# Reshaping a nanobody against a Halomonas Lrp/AsnC protein

The target is an Lrp/AsnC ligand binding domain-containing protein from an unclassified Halomonas.

Target sequence: MITIFVEVRADKTHAADLEALKARFSGPEIQQCYYVTGEADFMLVLLVPSMRRFQAICDALFHENPNVKWFRTLVALDRVKTSQEALPA

Starting nanobody, numbered sequentially rather than by an antibody scheme: QVQLVESGGGLVQAGGSLRLSCAASGRTFELHLMGWFRQAQGKEREFVATIRLMSGTTYYTNSVKGRFTISRDDATNTVYLQMNSLKPEDTAIYYCAAGLRSPPRGLDEASWYDYWGQGTQVTVSS

A model of the two together, with the target as the first chain:
């Protein structure tokens, strides 16, 4: 299994357009999806069995979507820490 | 950060062939596009060809279709431009370019390419 972080930039950012994109980011390989600050609009965390499967997801979710301006990827090389425990005050 | 180094340019007669190479080094895992642009003296830089590194899908400007072939070697992080049936109008400095982002359309726009080589001269004599 490969963890891949995907940044997605939308062309259209009216509320209805963003809700349509959020609705598409719901497949089983998408572990997390955040609406973020910065150059991108969304940050996705994917868990995929192969780069071939990841390519198919990219085609369906991004290349075929008229509201995706671009995406880019960071492939996790090592799982250094993944806990989500609250930090003590 | 990615460094790009071109090679293979030179002087060739019309109808001849050249193969350009571009070796990528550094954090190449993040690259989505690698391609070639060219700039003739006194003209704007123009798109020649690009390849999507994930799928191997290739794209060409119309004036080079059927004559130029872009390809890659994953083992050496190298992209090639095979240029056949060269014409004097192909004379230019050829730049390798690489991009971190994957747009579904408009791959011919230079703004998609974050890293650029120093360029290699191709001169086609008549």

Nothing here is measured in a lab: structures and binding effects alike are model predictions.

## 1. What do Arg52→Leu and Pro103→Asn do together?

The nanobody's Arg52, in CDR2, hydrogen-bonds to target His63, while Pro103 in CDR3 only grazes target Lys69 and Trp70. With both swapped, predicted affinity is lower, so the starting sequence remains the working design. No reliable binding pose emerges. Leucine's side chain cannot hydrogen-bond and asparagine may loosen the loop, so either could be responsible.

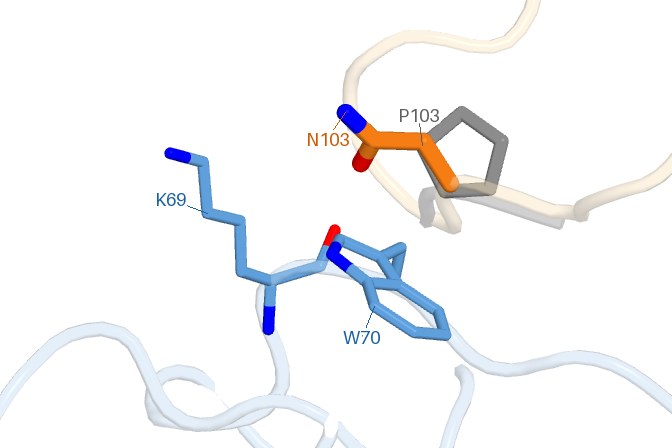
Pro103→Asn, with the old side chain in gray, the new one in orange, and target Lys69 and Trp70 in blue. Only one of the repeated predictions is pictured each time, with dashes for its possible hydrogen bonds; a bond that most other predictions lack is treated as absent in the text.

## 2. How does His32→Tyr fare?

His32 in CDR1 rests against target Phe71 and Thr73 and hydrogen-bonds to the latter. With tyrosine there, the modelled interface deteriorates sharply, and the swap is dropped. The nanobody's placement becomes uncertain, perhaps because the larger ring cannot sit where histidine does.

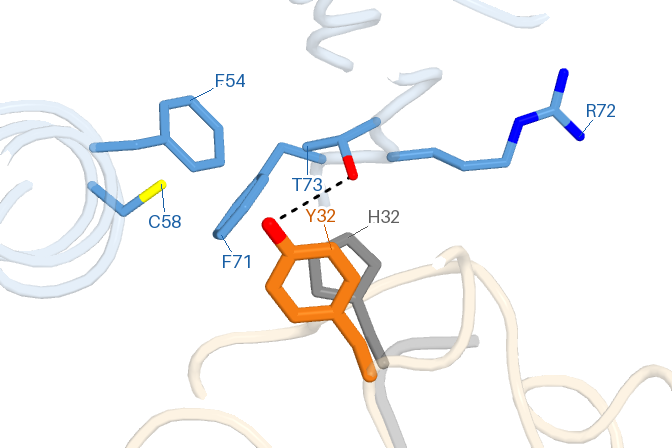
His32→Tyr near target Phe71, Arg72 and Thr73.

## 3. What comes of Phe29→Gly with Arg52→Ser?

Both swaps shrink a residue: Phe29 in CDR1 leans on target Leu77, and Arg52 bonds to target His63. Predicted affinity comes out lower, and neither is kept. There is no dependable pose to inspect, but glycine has no side chain to pack and serine probably lacks arginine's reach.

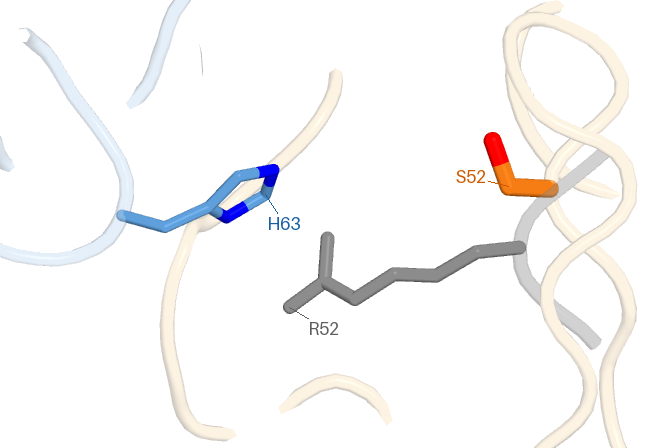
Arg52→Ser beside target His63.

## 4. What happens with Ser102→Arg?

Ser102 in CDR3 sits against target Phe71, pairs with it through a backbone hydrogen bond, and also bonds to target His63. The modelled interface deteriorates with arginine, so serine stays. The new contacts cannot be read with confidence, though a long, charged side chain may be awkward where two backbones run so close.

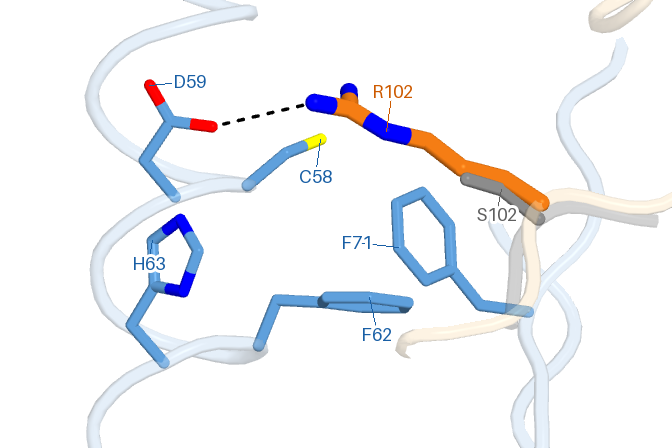
Ser102→Arg among target Phe62, His63 and Phe71.

## 5. What does Arg52→Leu do alone?

This trial isolates one swap from the first, replacing the arginine that bonds to target His63. Predicted affinity is much lower, and Arg52 stays. Again the pose is unresolved. All three variants lacking this arginine fall behind, which suggests that its long, polar side chain suits the position.

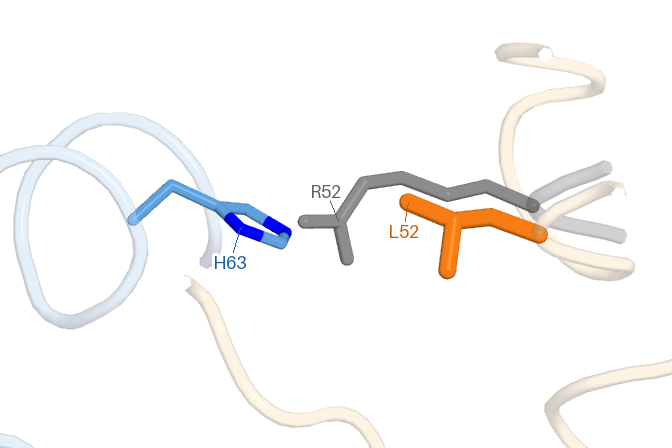
Arg52→Leu next to target His63.

## 6. How do Glu30→Phe and Ser55→Thr play out?

Glu30 in CDR1 lies against target Leu74, and Ser55 in CDR2 just brushes target Gln55. Swapping both makes the modelled interface deteriorate, and the pair is set aside. Phenylalanine might seem a natural neighbor for leucine, but without a trustworthy pose the contacts offer no explanation.

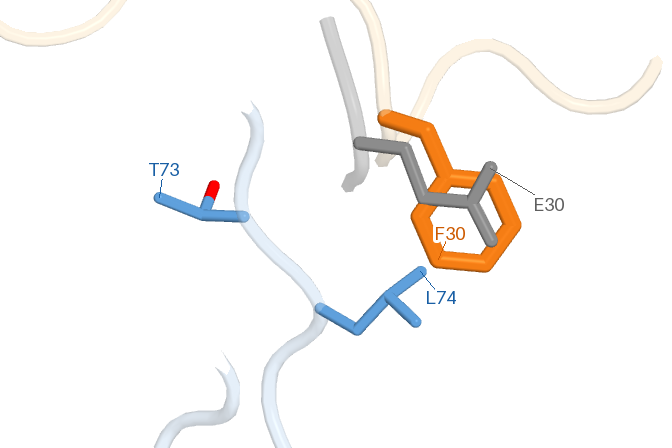
Glu30→Phe by target Thr73 and Leu74.

## 7. What follows from Pro104→Val?

Pro104 in CDR3 touches target His63. With valine, the modelled interface improves, and this becomes the working design.

Val104 packs against target His63 and Val68 and forms a backbone hydrogen bond with target Lys69, although the nanobody's Ser102 loses its bond to His63. Proline has no backbone NH to donate, so valine probably helps by freeing the backbone to pair with the target strand while adding a compact hydrophobic group.

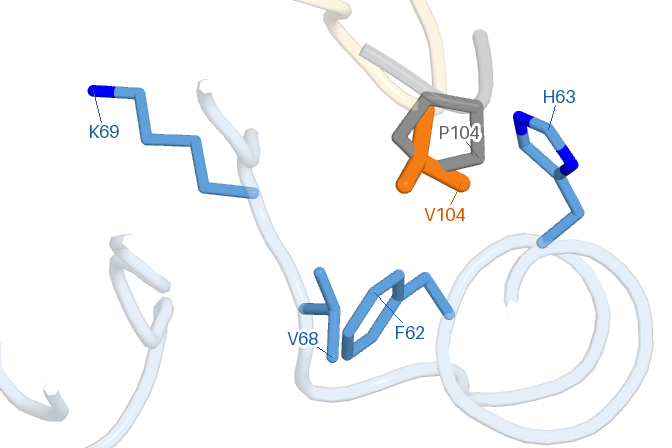
Pro104→Val with target Phe62, His63, Val68 and Lys69.

## 8. What is the effect of Leu100→Asp?

Leu100 in CDR3 rests on target Arg72, and aspartate would offer that arginine an opposite charge. Predicted affinity is essentially unchanged, so the working design keeps leucine. Asp100 hardly reaches the arginine and forms no salt bridge, while the nanobody's positive Arg101 now sits near it. Opposite charges seem to need suitable geometry to pay off.

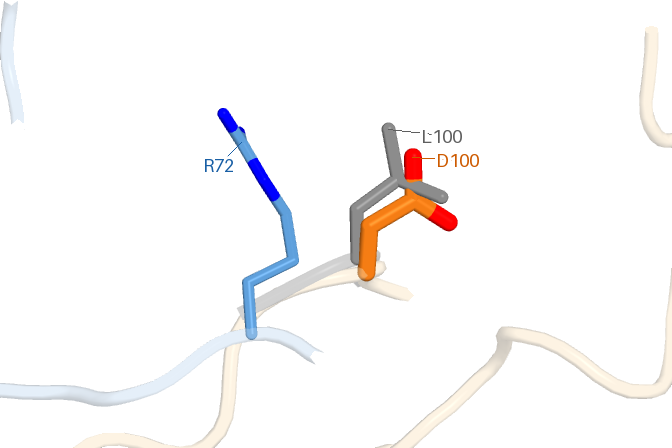
Leu100→Asp beside target Arg72.

## 9. What does His32→Tyr do in the current working design?

The swap from trial 2 returns, with His32 still touching target Phe71 and Thr73 and bonding to the latter. Predicted affinity is much higher, and Tyr32 joins Val104 in the working design.

The tyrosine makes no consistent target contact. Instead, two CDR1 neighbors engage: Arg27 with target Leu77, and Leu31 with target Thr73. The benefit may therefore come from repositioning the loop. Only Val104 separates this variant from trial 2, so a better-anchored CDR3 plausibly lets CDR1 shift without unsettling the complex.

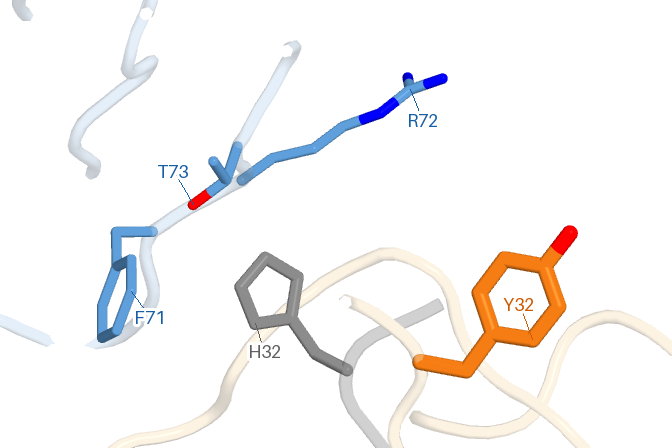
His32→Tyr with target Phe71, Arg72 and Thr73.

## 10. How do Arg101→Gln and Val104→Gln fare?

In CDR3, Arg101 lies against target Trp70 and Arg72, and Val104 contacts target His63, Val68 and Lys69. With two glutamines, the modelled interface deteriorates badly, and both are discarded. No clear pose remains. Losing a charge and putting a polar group in a hydrophobic spot could each hurt, but this trial cannot separate them.

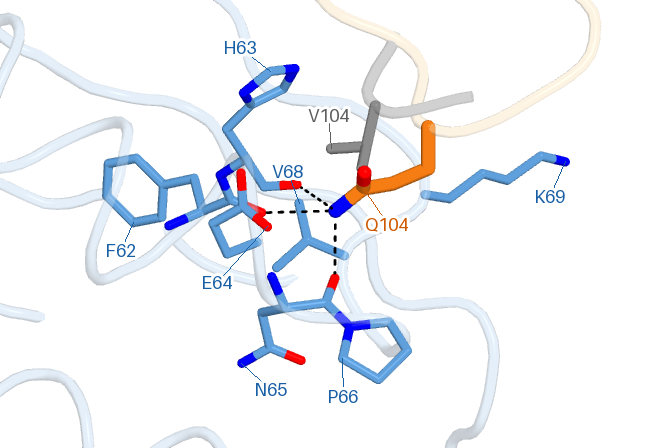
Val104→Gln along the target stretch from Phe62 to Lys69.

## 11. What happens with Met54→Phe and Val104→Ala?

The nanobody's Met54, in CDR2, nestles against target Phe54, Cys58 and Phe71, while Val104 meets target His63, Val68 and Lys69. The double swap gives lower predicted affinity and is not kept.

The new phenylalanine touches target Phe54, Gln55 and Cys58, with a backbone hydrogen bond to Gln55, but leaves Phe71. Ala104 retains its contact and backbone bond with target Lys69 but loses His63 and Val68. The lost packing may outweigh the added bond.

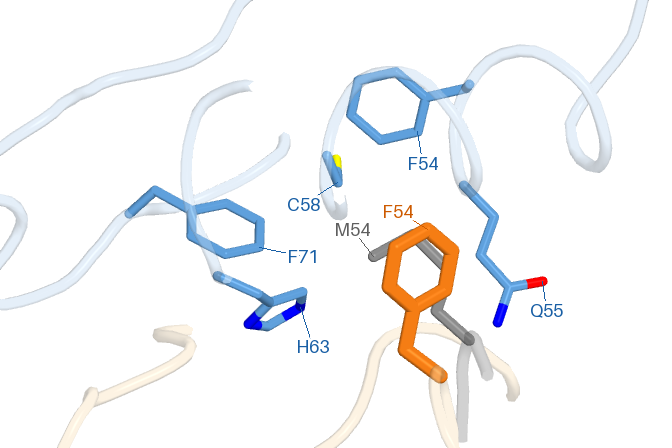
Nanobody Met54→Phe facing target Phe54, Gln55, Cys58 and Phe71.

## 12. What does Ser55→Asp change?

Ser55 in CDR2 makes only glancing contact with target Gln55. The modelled interface deteriorates with aspartate, so serine remains. Asp55 ends up near target Asp59, and repulsion between the two negative charges is the likely cost, even at such a peripheral position.

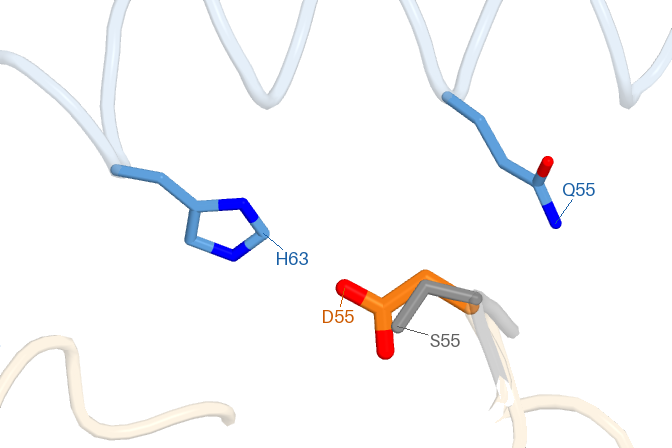
Nanobody Ser55→Asp near target Gln55 and His63.

## 13. How does Arg105→Tyr play out?

Arg105 in CDR3 forms a salt bridge with target Asp11 and hydrogen-bonds to the backbone of target Pro66 and Val68. Tyrosine leaves predicted affinity far lower and is rejected.

Tyr105 hydrogen-bonds to target Asp11 and touches both it and Lys69, but the salt bridge and backbone bonds vanish. The nanobody's Arg27 also leaves target Leu77. One neutral hydroxyl apparently cannot replace a charged group that donates several hydrogen bonds at once.

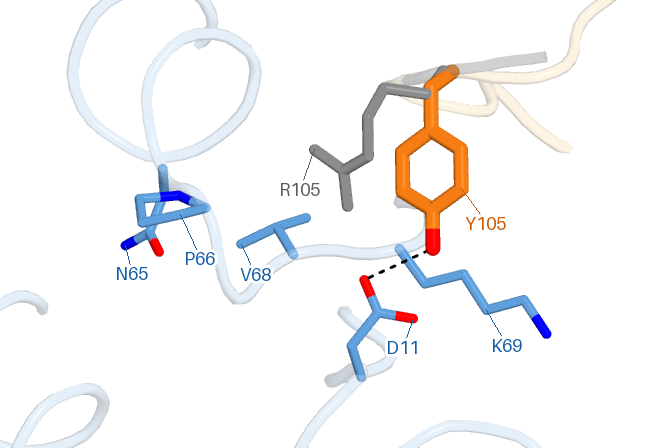
Arg105→Tyr among target Asp11, Pro66, Val68 and Lys69.

## 14. What comes of Arg101→Met?

Arg101 stretches across target Trp70 and Arg72, and methionine offers a flexible chain without the charge. The modelled interface deteriorates steeply, so arginine stays. Met101 holds on to target Trp70 but loses Arg72, suggesting that arginine's extra reach or charged tip matters here.

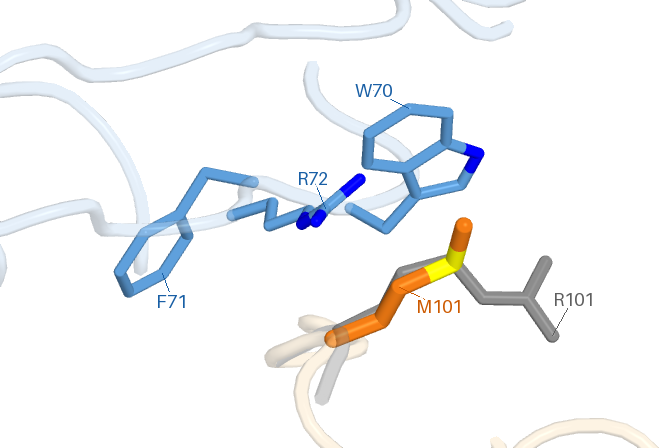
Arg101→Met beside target Trp70, Phe71 and Arg72.

## 15. What is the effect of Leu31→His?

Leu31 in CDR1 has rested on target Thr73 since trial 9. With histidine, predicted affinity is much lower, and the working design is unchanged. His31 touches both Thr73 and Val75 on the target, while the nanobody's Arg27 loses target Leu77. The polar ring may disturb CDR1, but these contacts do not readily explain so large a drop.

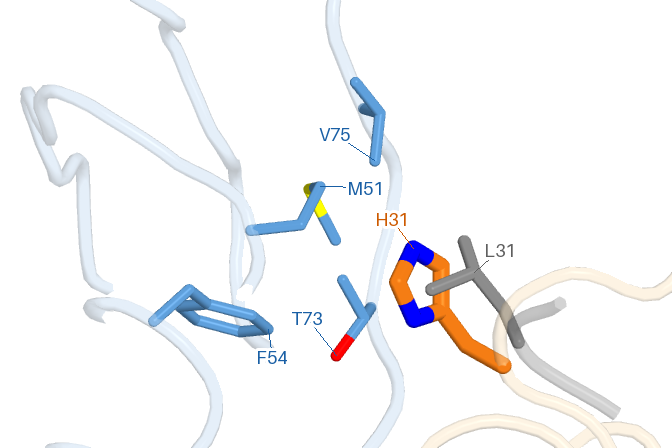
Leu31→His with target Met51, Phe54, Thr73 and Val75.

## 16. What follows from Ser102→Gly?

Ser102 packs against target Phe71 and pairs with its backbone. When glycine removes the side chain, the modelled interface deteriorates severely, and serine is retained.

The backbone bond survives but the packing does not, and CDR1's Arg27 and Leu31 lose target Leu77 and Thr73. Both the missing side chain and glycine's flexibility could let the nanobody shift.

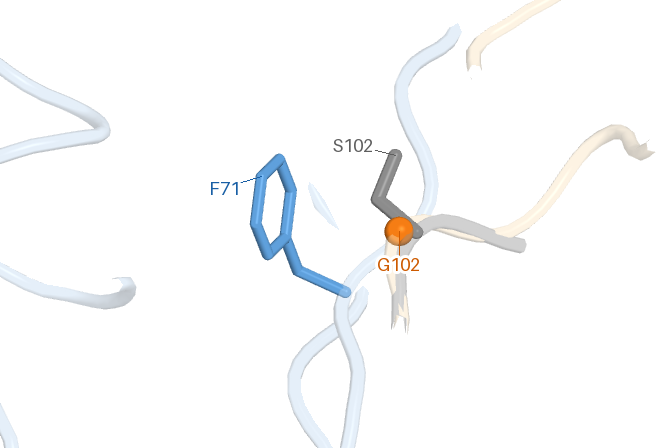
Ser102→Gly next to target Phe71.

## 17. What do Leu100→Thr and Trp112→Phe do together?

In CDR3, Leu100 now scarcely meets target Arg72, and Trp112 lies against target Lys69 and Trp70. Predicted affinity is higher with the pair, and both enter the working design.

Thr100 hydrogen-bonds to target Arg72, and Phe112 keeps only the Trp70 contact. The nanobody's Arg101 gains a salt bridge with target Glu39, though it also nears the like charge of target Arg72. In CDR1, Tyr32 settles on target Thr73 as Arg27 and Leu31 let go. The new polar bonds plausibly drive the gain, but neither swap can be credited alone.

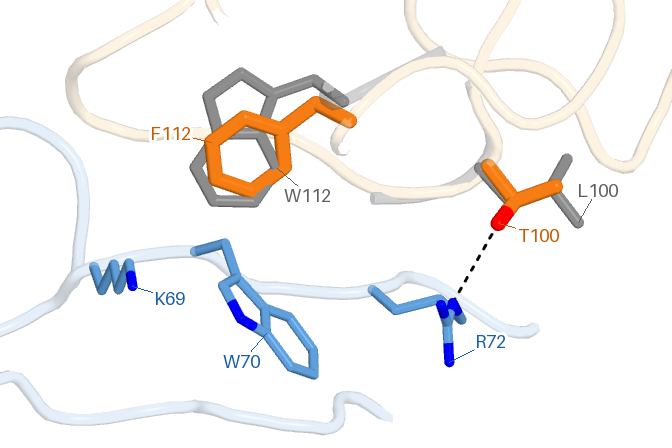
Leu100→Thr and Trp112→Phe with target Lys69, Trp70 and Arg72.

## 18. How do Val104→Trp and Phe112→Glu fare?

Val104 is now surrounded by target Phe62, His63, Val68, Lys69 and Phe71, and Phe112 leans on target Trp70. The modelled interface deteriorates greatly, and neither swap is kept. The model finds no convincing placement. Tryptophan may overfill valine's niche, and glutamate is probably a poor substitute for an aromatic ring.

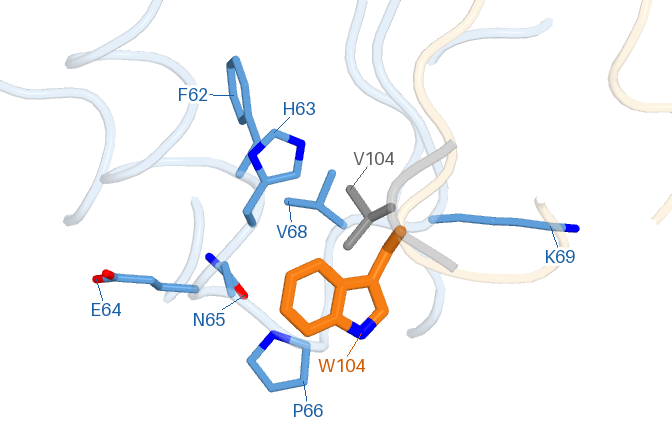
Val104→Trp along the target stretch from Phe62 to Lys69.

## 19. What happens with Thr100→Pro and Ser102→Lys?

Thr100 hydrogen-bonds to target Arg72, while Ser102 touches and pairs with target Phe71. Together the swaps give far lower predicted affinity, so the working design stands.

Pro100 touches target Arg72 without the hydrogen bond, and Lys102 preserves both Phe71 interactions. The nanobody's Glu109 gains a salt bridge with target Lys69, but its Tyr32, Arg52 and Met54 lose target Thr73, His63 and Phe54, respectively. A reshaped CDR3 may be levering the other loops away.

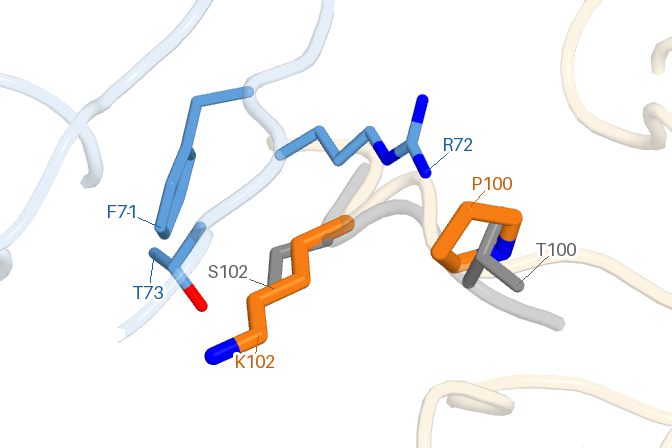
Thr100→Pro and Ser102→Lys beside target Phe71, Arg72 and Thr73.

## What does this target want from a binder?

The best design overall comes from trial 17 and carries His32→Tyr, Leu100→Thr, Pro104→Val and Trp112→Phe. Its predicted affinity is much higher than the starting nanobody's, and its interface is modelled with confidence.

Final sequence: QVQLVESGGGLVQAGGSLRLSCAASGRTFELYLMGWFRQAQGKEREFVATIRLMSGTTYYTNSVKGRFTISRDDATNTVYLQMNSLKPEDTAIYYCAAGTRSPVRGLDEASFYDYWGQGTQVTVSS

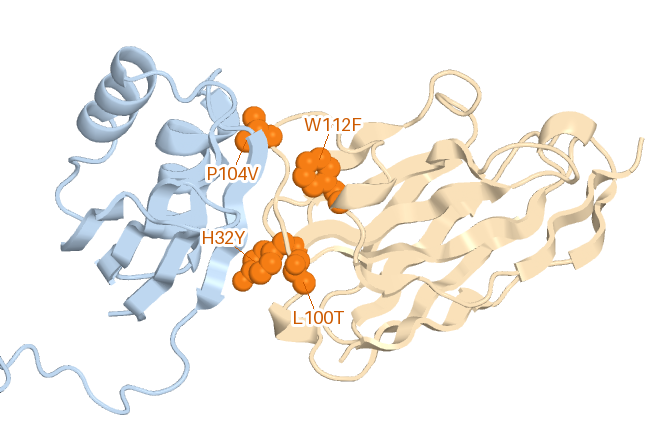
The final complex, with the target in pale blue, the nanobody in pale orange and the swapped side chains as orange spheres.

The predictions favor a CDR3 that pairs its backbone with the target strand at Lys69 and Phe71. That pairing comes from nanobody position 102, best served by a small serine, and position 104, where a mid-sized hydrophobic valine also packs against five target residues. Arginines at 101 and 105 add salt bridges to target Glu39 and Asp11. Threonine at 100 and phenylalanine at 112, favored as a pair, supply a hydrogen bond to target Arg72 and an aromatic partner for target Trp70.

In CDR2, the predictions favor a long, polar Arg52 by target His63 and a hydrophobic Met54 by target Phe54. In CDR1 they favor leucine over histidine at 31 and tyrosine at 32, the latter only once Val104 is present.

They argue against a negative charge at nanobody position 55, glycine or long basic side chains at 102, and replacing the arginines at 52, 101 or 105. Smaller, polar or bulky replacements for Val104 and an acid at 112 also look unfavorable, although that evidence comes only from paired swaps.